The binder covers an exposed strand edge and the adjoining sheet face of a PEGA domain-containing protein from Cystobacterineae.

Target sequence: MPADVPTRFQVVAIPRARVWINGTYAGVSPTRAIKVQSGSVTVRLEHAALGMYETTSSATAGETTELTVRW

Starting minibinder, 77 residues: QNRPRRIITRIIIELPPPGAPPPAAATVTVTATVQRNDDDGEIIITFYVTMSGPANKALSKLAEKKIKEKRKELEEQ

Computed backbone of the complex, before any changes:
């Protein structure tokens, strides 16, 4: 099997929010581009004033996907 | 046909303000741009997604469908 090209996913929330990617805490946005499996990616945002938001995005194999959410 | 290149996909979702009343019809609008960075051959595809209401399950599915359609369009040039 050839070496995997990493699939990465990064989340930017404006204004800054706490981020969970596929249920795993990824820190305060902007997150680092972390490795994910390609396909469906669940992103959860929590902001002290704006509340909670959850959405499903997708990561394309071998690419870096940056999801930006503007509240 | 391209060999695998460094491609960065940006998805920008603009949410309605909290507490805003939903419009009569839920809509999702997707537009896309392609940028080529000559410095390193990087390609950035940006999808601008505007949702008329909170990103619930139905709107999220519609957004993903529209993004896939737009990506297919871009691949066909």
């Amino acid at each position: 099997m050839p070496a995997d090209v990493p699939t990465r996913f990064q989340v930017v929330a404006i204004p800054r929010a706490r981020v969970w990617i596929n249920g795993t805490y990824a820190g305060v946005s902007p997150t680092r581009a972390i490795k994910v499996q390609s396909g469906s990616v669940t992103v959860r945002l929590e902001h002290a004033a704006l509340g909670m938001y959850e959405t499903t995005s997708s990561a394309t194999a071998g690419e870096t996907t940056e999801l930006t959410v503007r509240w | 046909q391209n060999r695998p290149r460094r491609i960065i996909t940006r998805i920008i979702i603009e949410l309605p303000p909290p507490g805003a009343p939903p419009p009569a019809a839920a809509t999702v609008t997707v537009t896309a741009t392609v940028q080529r960075n000559d410095d390193d051959g990087e390609i950035i595809i940006t999808f601008y997604v505007t949702m008329s209401g909170p990103a619930n399950k139905a709107l999220s599915k519609l957004a993903e469908k529209k993004i896939k359609e737009k990506r297919k369009e871009l691949e066909e040039q």

The binder's first strand and following loop pair, backbone to backbone, with target T64, E66, T68 and R70. Binder L15 rests against target Y53, V69 and W71, while the binder's helix reaches target T55, S57 and E63. All structures and binding effects here are computed, and none has been tested experimentally. Each mutant is built on the incumbent, the best design so far.

## Mutant 1: I8N, M51L

Binder I8 only grazes target T64, and binder M51 grazes target Y53. Following these edits, predicted affinity is maintained, and the incumbent stays. Both replacements remain marginal contacts, which may explain the tolerance.

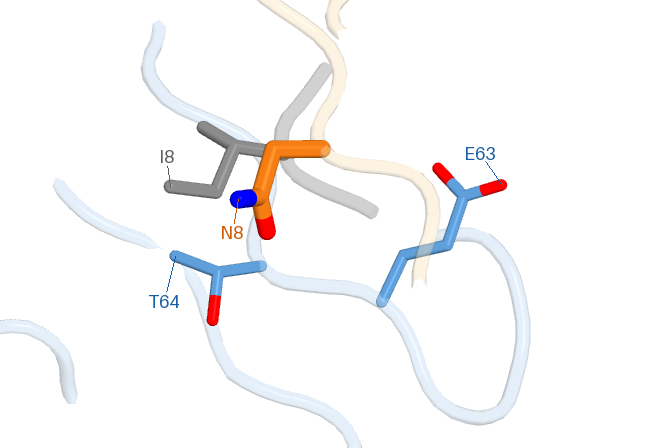
I8N beside target E63 and T64, with the old side chain gray, the new one orange and target residues blue. Only one of the repeated predictions is pictured each time, with dashes for its possible hydrogen bonds; only those that persist from model to model count as bonds in the text.

## Mutant 2: E14D, V28A, E64Q

Binder E14 lies against target R70 and binder E64 against target S57; V28 has no stable contact. Together, the edits make the modelled interaction neither stronger nor weaker, and are not kept. D14 forms a salt bridge with target R70 without evident benefit, and Q64 still meets target S57.

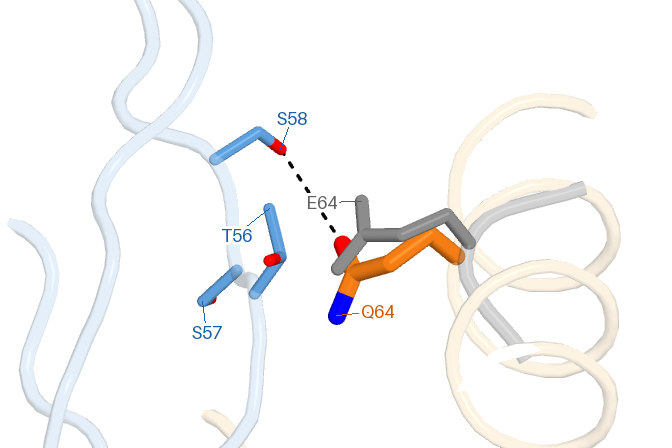
E64Q beside target T56, S57 and S58.

## Mutant 3: E64K, R71P

On the binder's helix, E64 touches target S57 and R71 forms a salt bridge with target E63. This mutant is predicted to bind worse than the incumbent. K64 moves to target S58, and target E63 loses both the bridge and a hydrogen bond from binder T9. Those losses, or proline's tendency to disrupt helices, could be responsible.

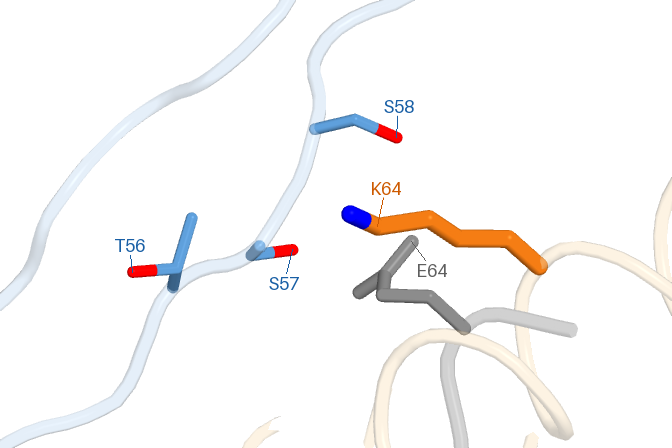
E64K beside target T56, S57 and S58.

## Mutant 4: T9I, S60N

Besides pairing through its backbone, binder T9 hydrogen-bonds to target E63; helix residue S60 bonds to target T55. The computed effect on binding is favorable, and this mutant becomes the incumbent. I9 keeps the pairing and packs against target T65. N60 leans on target T55 and hydrogen-bonds to target Y53 and the E54 backbone. Added nonpolar packing and the amide's longer reach could each contribute.

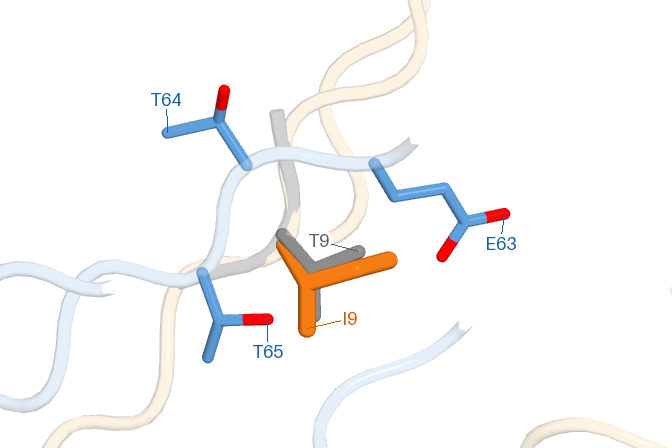
T9I beside target E63, T64 and T65.

## Mutant 5: A58R, E76Q

Neither A58 nor E76, both on the binder's helix, steadily touches the target. The mutant shows essentially no change in predicted affinity and is set aside. Its new side chains find no partner either.

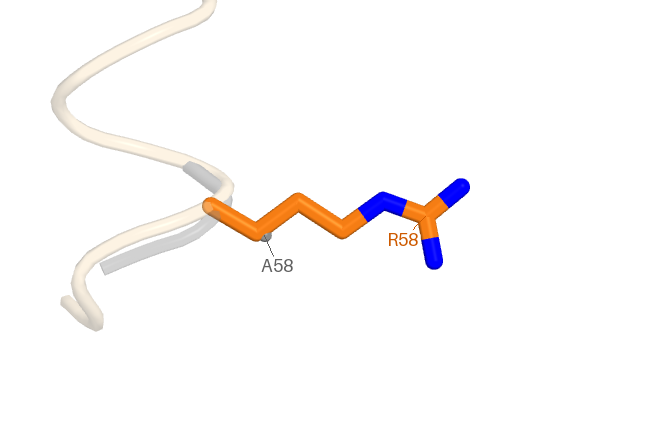
A58R, with no target residue near enough to draw.

## Mutant 6: I9H, I13W, M51F

Binder I9 and I13, in the paired strand, contact target T65 and L67 respectively; M51 brushes target Y53. Predicted binding is far weaker than the incumbent's. No reliable bound arrangement emerges, so contacts cannot explain the loss, though the bulky rings may crowd the interface.

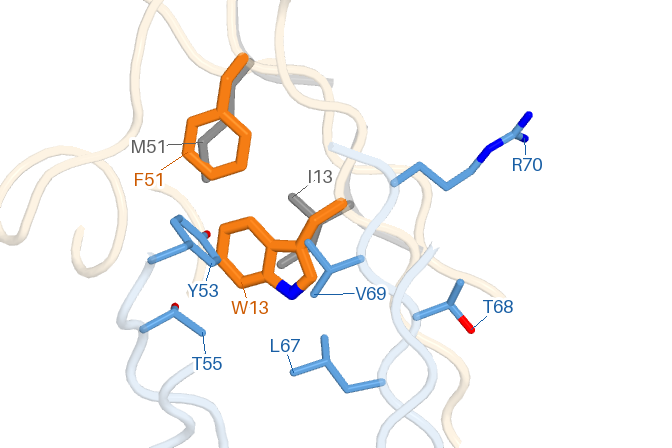
I13W and M51F with target Y53, T55 and L67 through R70.

## Mutant 7: L15D, M51L, N60L

Binder L15 nestles among target Y53, V69 and W71. Binder M51 skims target Y53, and N60 bonds to target Y53 and E54. Predicted affinity decreases sharply, and the binder cannot be placed with confidence. A charge in that hydrophobic patch is plausibly costly, as is losing the amide; M51L is tolerated in mutant 1.

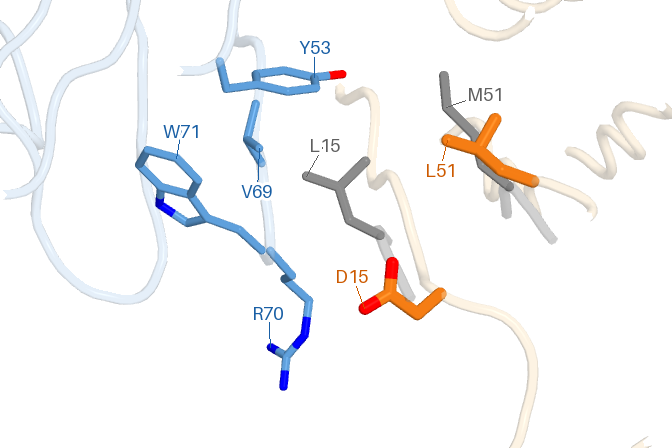
L15D and M51L with target Y53, V69, R70 and W71.

## Mutant 8: R10Y, I11Y, N60M

Binder R10 forms a salt bridge with target E66, I11 covers target L67, and N60 bonds to target Y53 and E54. These edits make the modelled interaction much weaker. The bound geometry is uncertain, so the loss cannot be traced to any one contact.

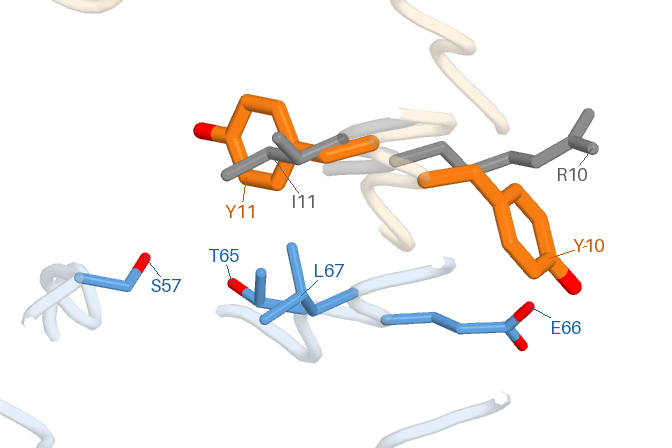
I11Y and R10Y with target S57, T65, E66 and L67.

## Mutant 9: R10E, I11V, N60Y

The same binder residues change, the partners of target E66, L67 and Y53. This mutant is expected to bind far worse than the incumbent. The strand slips: binder V11 pairs with target T68 and R70 instead of E66 and T68, and binder Y60 reaches the target M52 backbone. Repulsion between binder E10 and target E66 may encourage the shift.

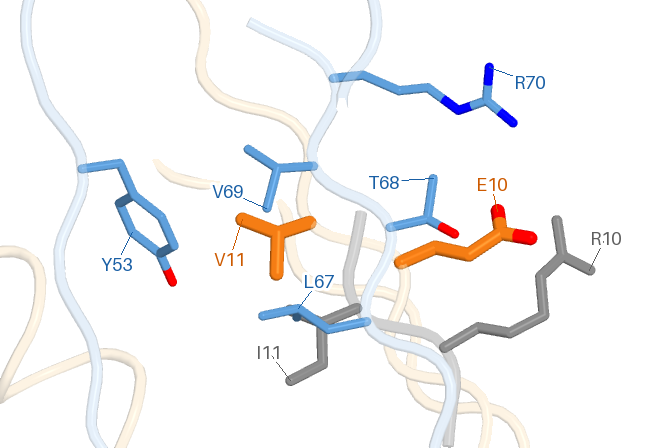
I11V and R10E with target Y53 and L67 through R70, the old binder overlaid on the new pose.

## Mutant 10: I9E, R10Y

Binder I9 rests on target T65, and R10 pairs with the charge of target E66. The predicted effect is unfavorable. Y10 touches target E66 without a salt bridge, and E9 sits near the like-charged target E63, which loses its bridge to binder R71. Poorer charge matching is a likely cause.

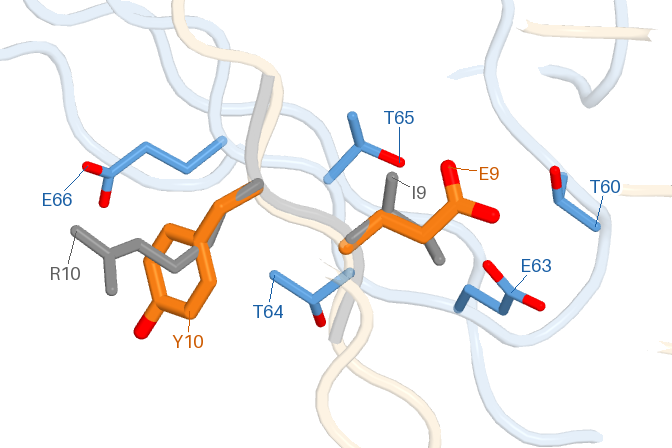
I9E and R10Y with target T60 and E63 through E66.

## Mutant 11: N60Y, E64Q

Binder N60 engages target Y53, E54 and T55, while binder E64 meets target S57. The mutant shows a large loss of predicted affinity. Y60 hydrogen-bonds to target Y53 and T55 but not the E54 backbone, and Q64 only brushes target S58. Since E64Q is tolerated in mutant 2, the bulky tyrosine is the likelier cause.

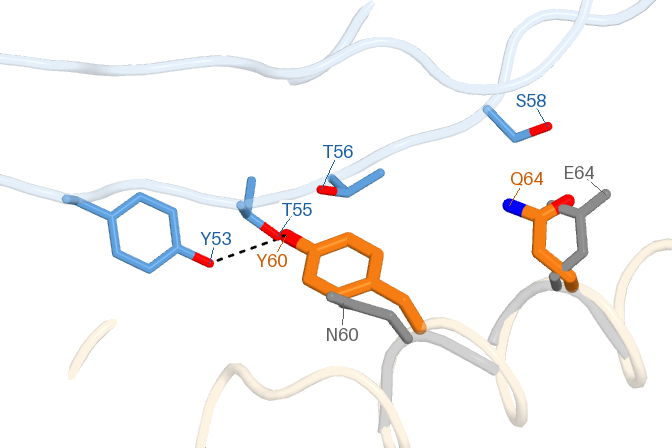
N60Y and E64Q with target Y53, T55, T56 and S58, the old binder overlaid on the new pose.

## Mutant 12: I7W, R10W

Binder I7 touches target E63 and pairs with the target T64 backbone; R10 bridges to target E66. Computed binding is much weaker than the incumbent's. Each tryptophan still touches its glutamate, but position 7's backbone bond and position 10's salt bridge disappear. Extra bulk apparently cannot replace them.

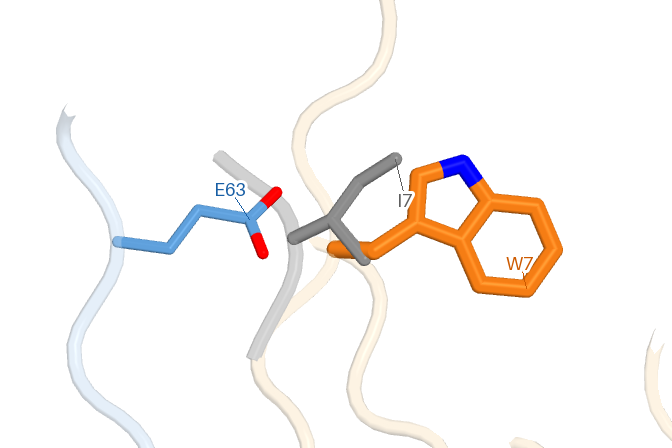
I7W beside target E63, the old binder overlaid on the new pose.

## Mutant 13: E14Q, T33N, S52D

Binder E14 lies against target R70; T33 and S52, on the binder's other strands, have no lasting target contact. Predicted affinity increases, making this the new incumbent. Q14 hydrogen-bonds to both the side chain and backbone of target R70, and binder N60 gains packing against target Y53. Those contacts may explain the gain, although N33 and D52, still without partners, could help indirectly.

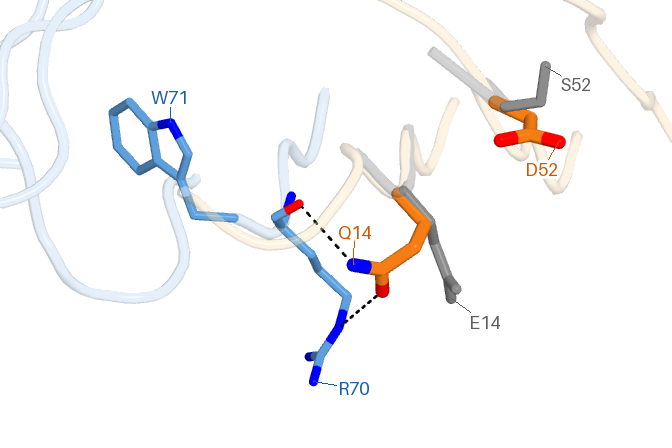
E14Q and S52D with target R70 and W71.

## Mutant 14: I13W, Q14K, P18Y

Binder I13 covers target L67, Q14 bonds to target R70, and loop residue P18 rests on target L50. The edits make the predicted interaction far weaker. W13 keeps its backbone pairing but turns to target T55 and V69, K14 and Y18 scarcely reach their partners, and binder N60 loses target Y53. Crowding by tryptophan and a lysine facing arginine are both plausible causes.

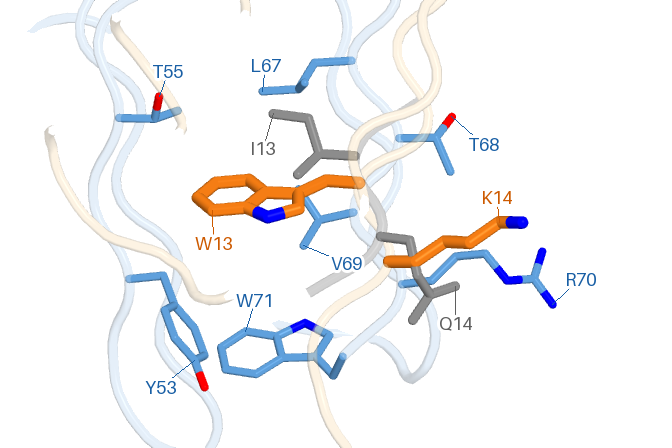
I13W and Q14K with target Y53, T55 and L67 through W71.

## Mutant 15: K65R, E76Q

Binder helix residues K65 and E76 make no consistent target contact. The mutant is expected to bind about the same, so the incumbent stands. The replacements also stay clear of the target, presumably why little changes.

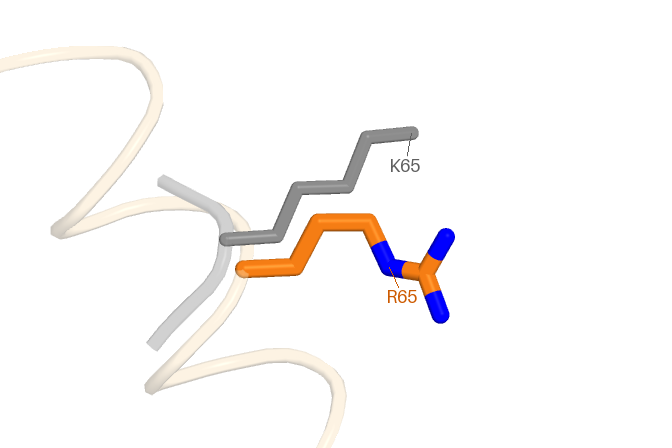
K65R, with no target residue near enough to draw.

## Mutant 16: I9T, N60L

Binder I9 contacts target T65, and N60 engages target Y53, E54 and T55. The computed effect is strongly unfavorable. T9 regains its bond to target E63 and still touches T65, whereas L60 only rests against target Y53, and binder E64 loses target S57. The missing hydrogen bonds at position 60 seem the likelier cause, though neither edit is tested alone.

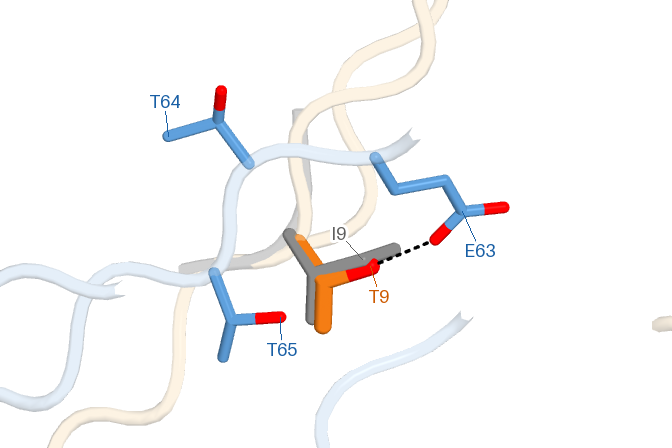
I9T beside target E63, T64 and T65.

## What the target wants

The best design is mutant 13, which carries T9I, E14Q, T33N, S52D and S60N. It is predicted to bind far better than the start, with a confidently modelled interface.

Its sequence: QNRPRRIIIRIIIQLPPPGAPPPAAATVTVTANVQRNDDDGEIIITFYVTMDGPANKALNKLAEKKIKEKRKELEEQ

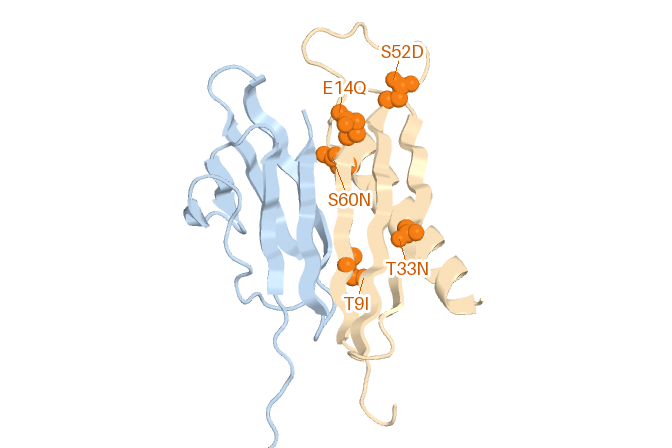
The final complex, with the target pale blue, the binder pale orange and side chains that differ from the start as orange spheres.

The predictions favor a binder strand paired in register along target T64 to R70, with isoleucines at binder positions 7, 9, 11, 12 and 13, followed by leucine at 15 against target Y53, V69 and W71. They favor arginines at binder positions 10 and 71, opposite target E66 and E63. They also favor amides, which both donate and accept hydrogen bonds: glutamine at 14 for target R70, and asparagine at 60 for target Y53 and the E54 backbone.

They disfavor designs with aromatic rings in place of the strand's isoleucines or R10, acids at binder positions 9, 10 or 15, lysine at 14, proline at 71, or leucine, methionine or tyrosine at 60. Because every mutant combines edits, each of these preferences remains an inference.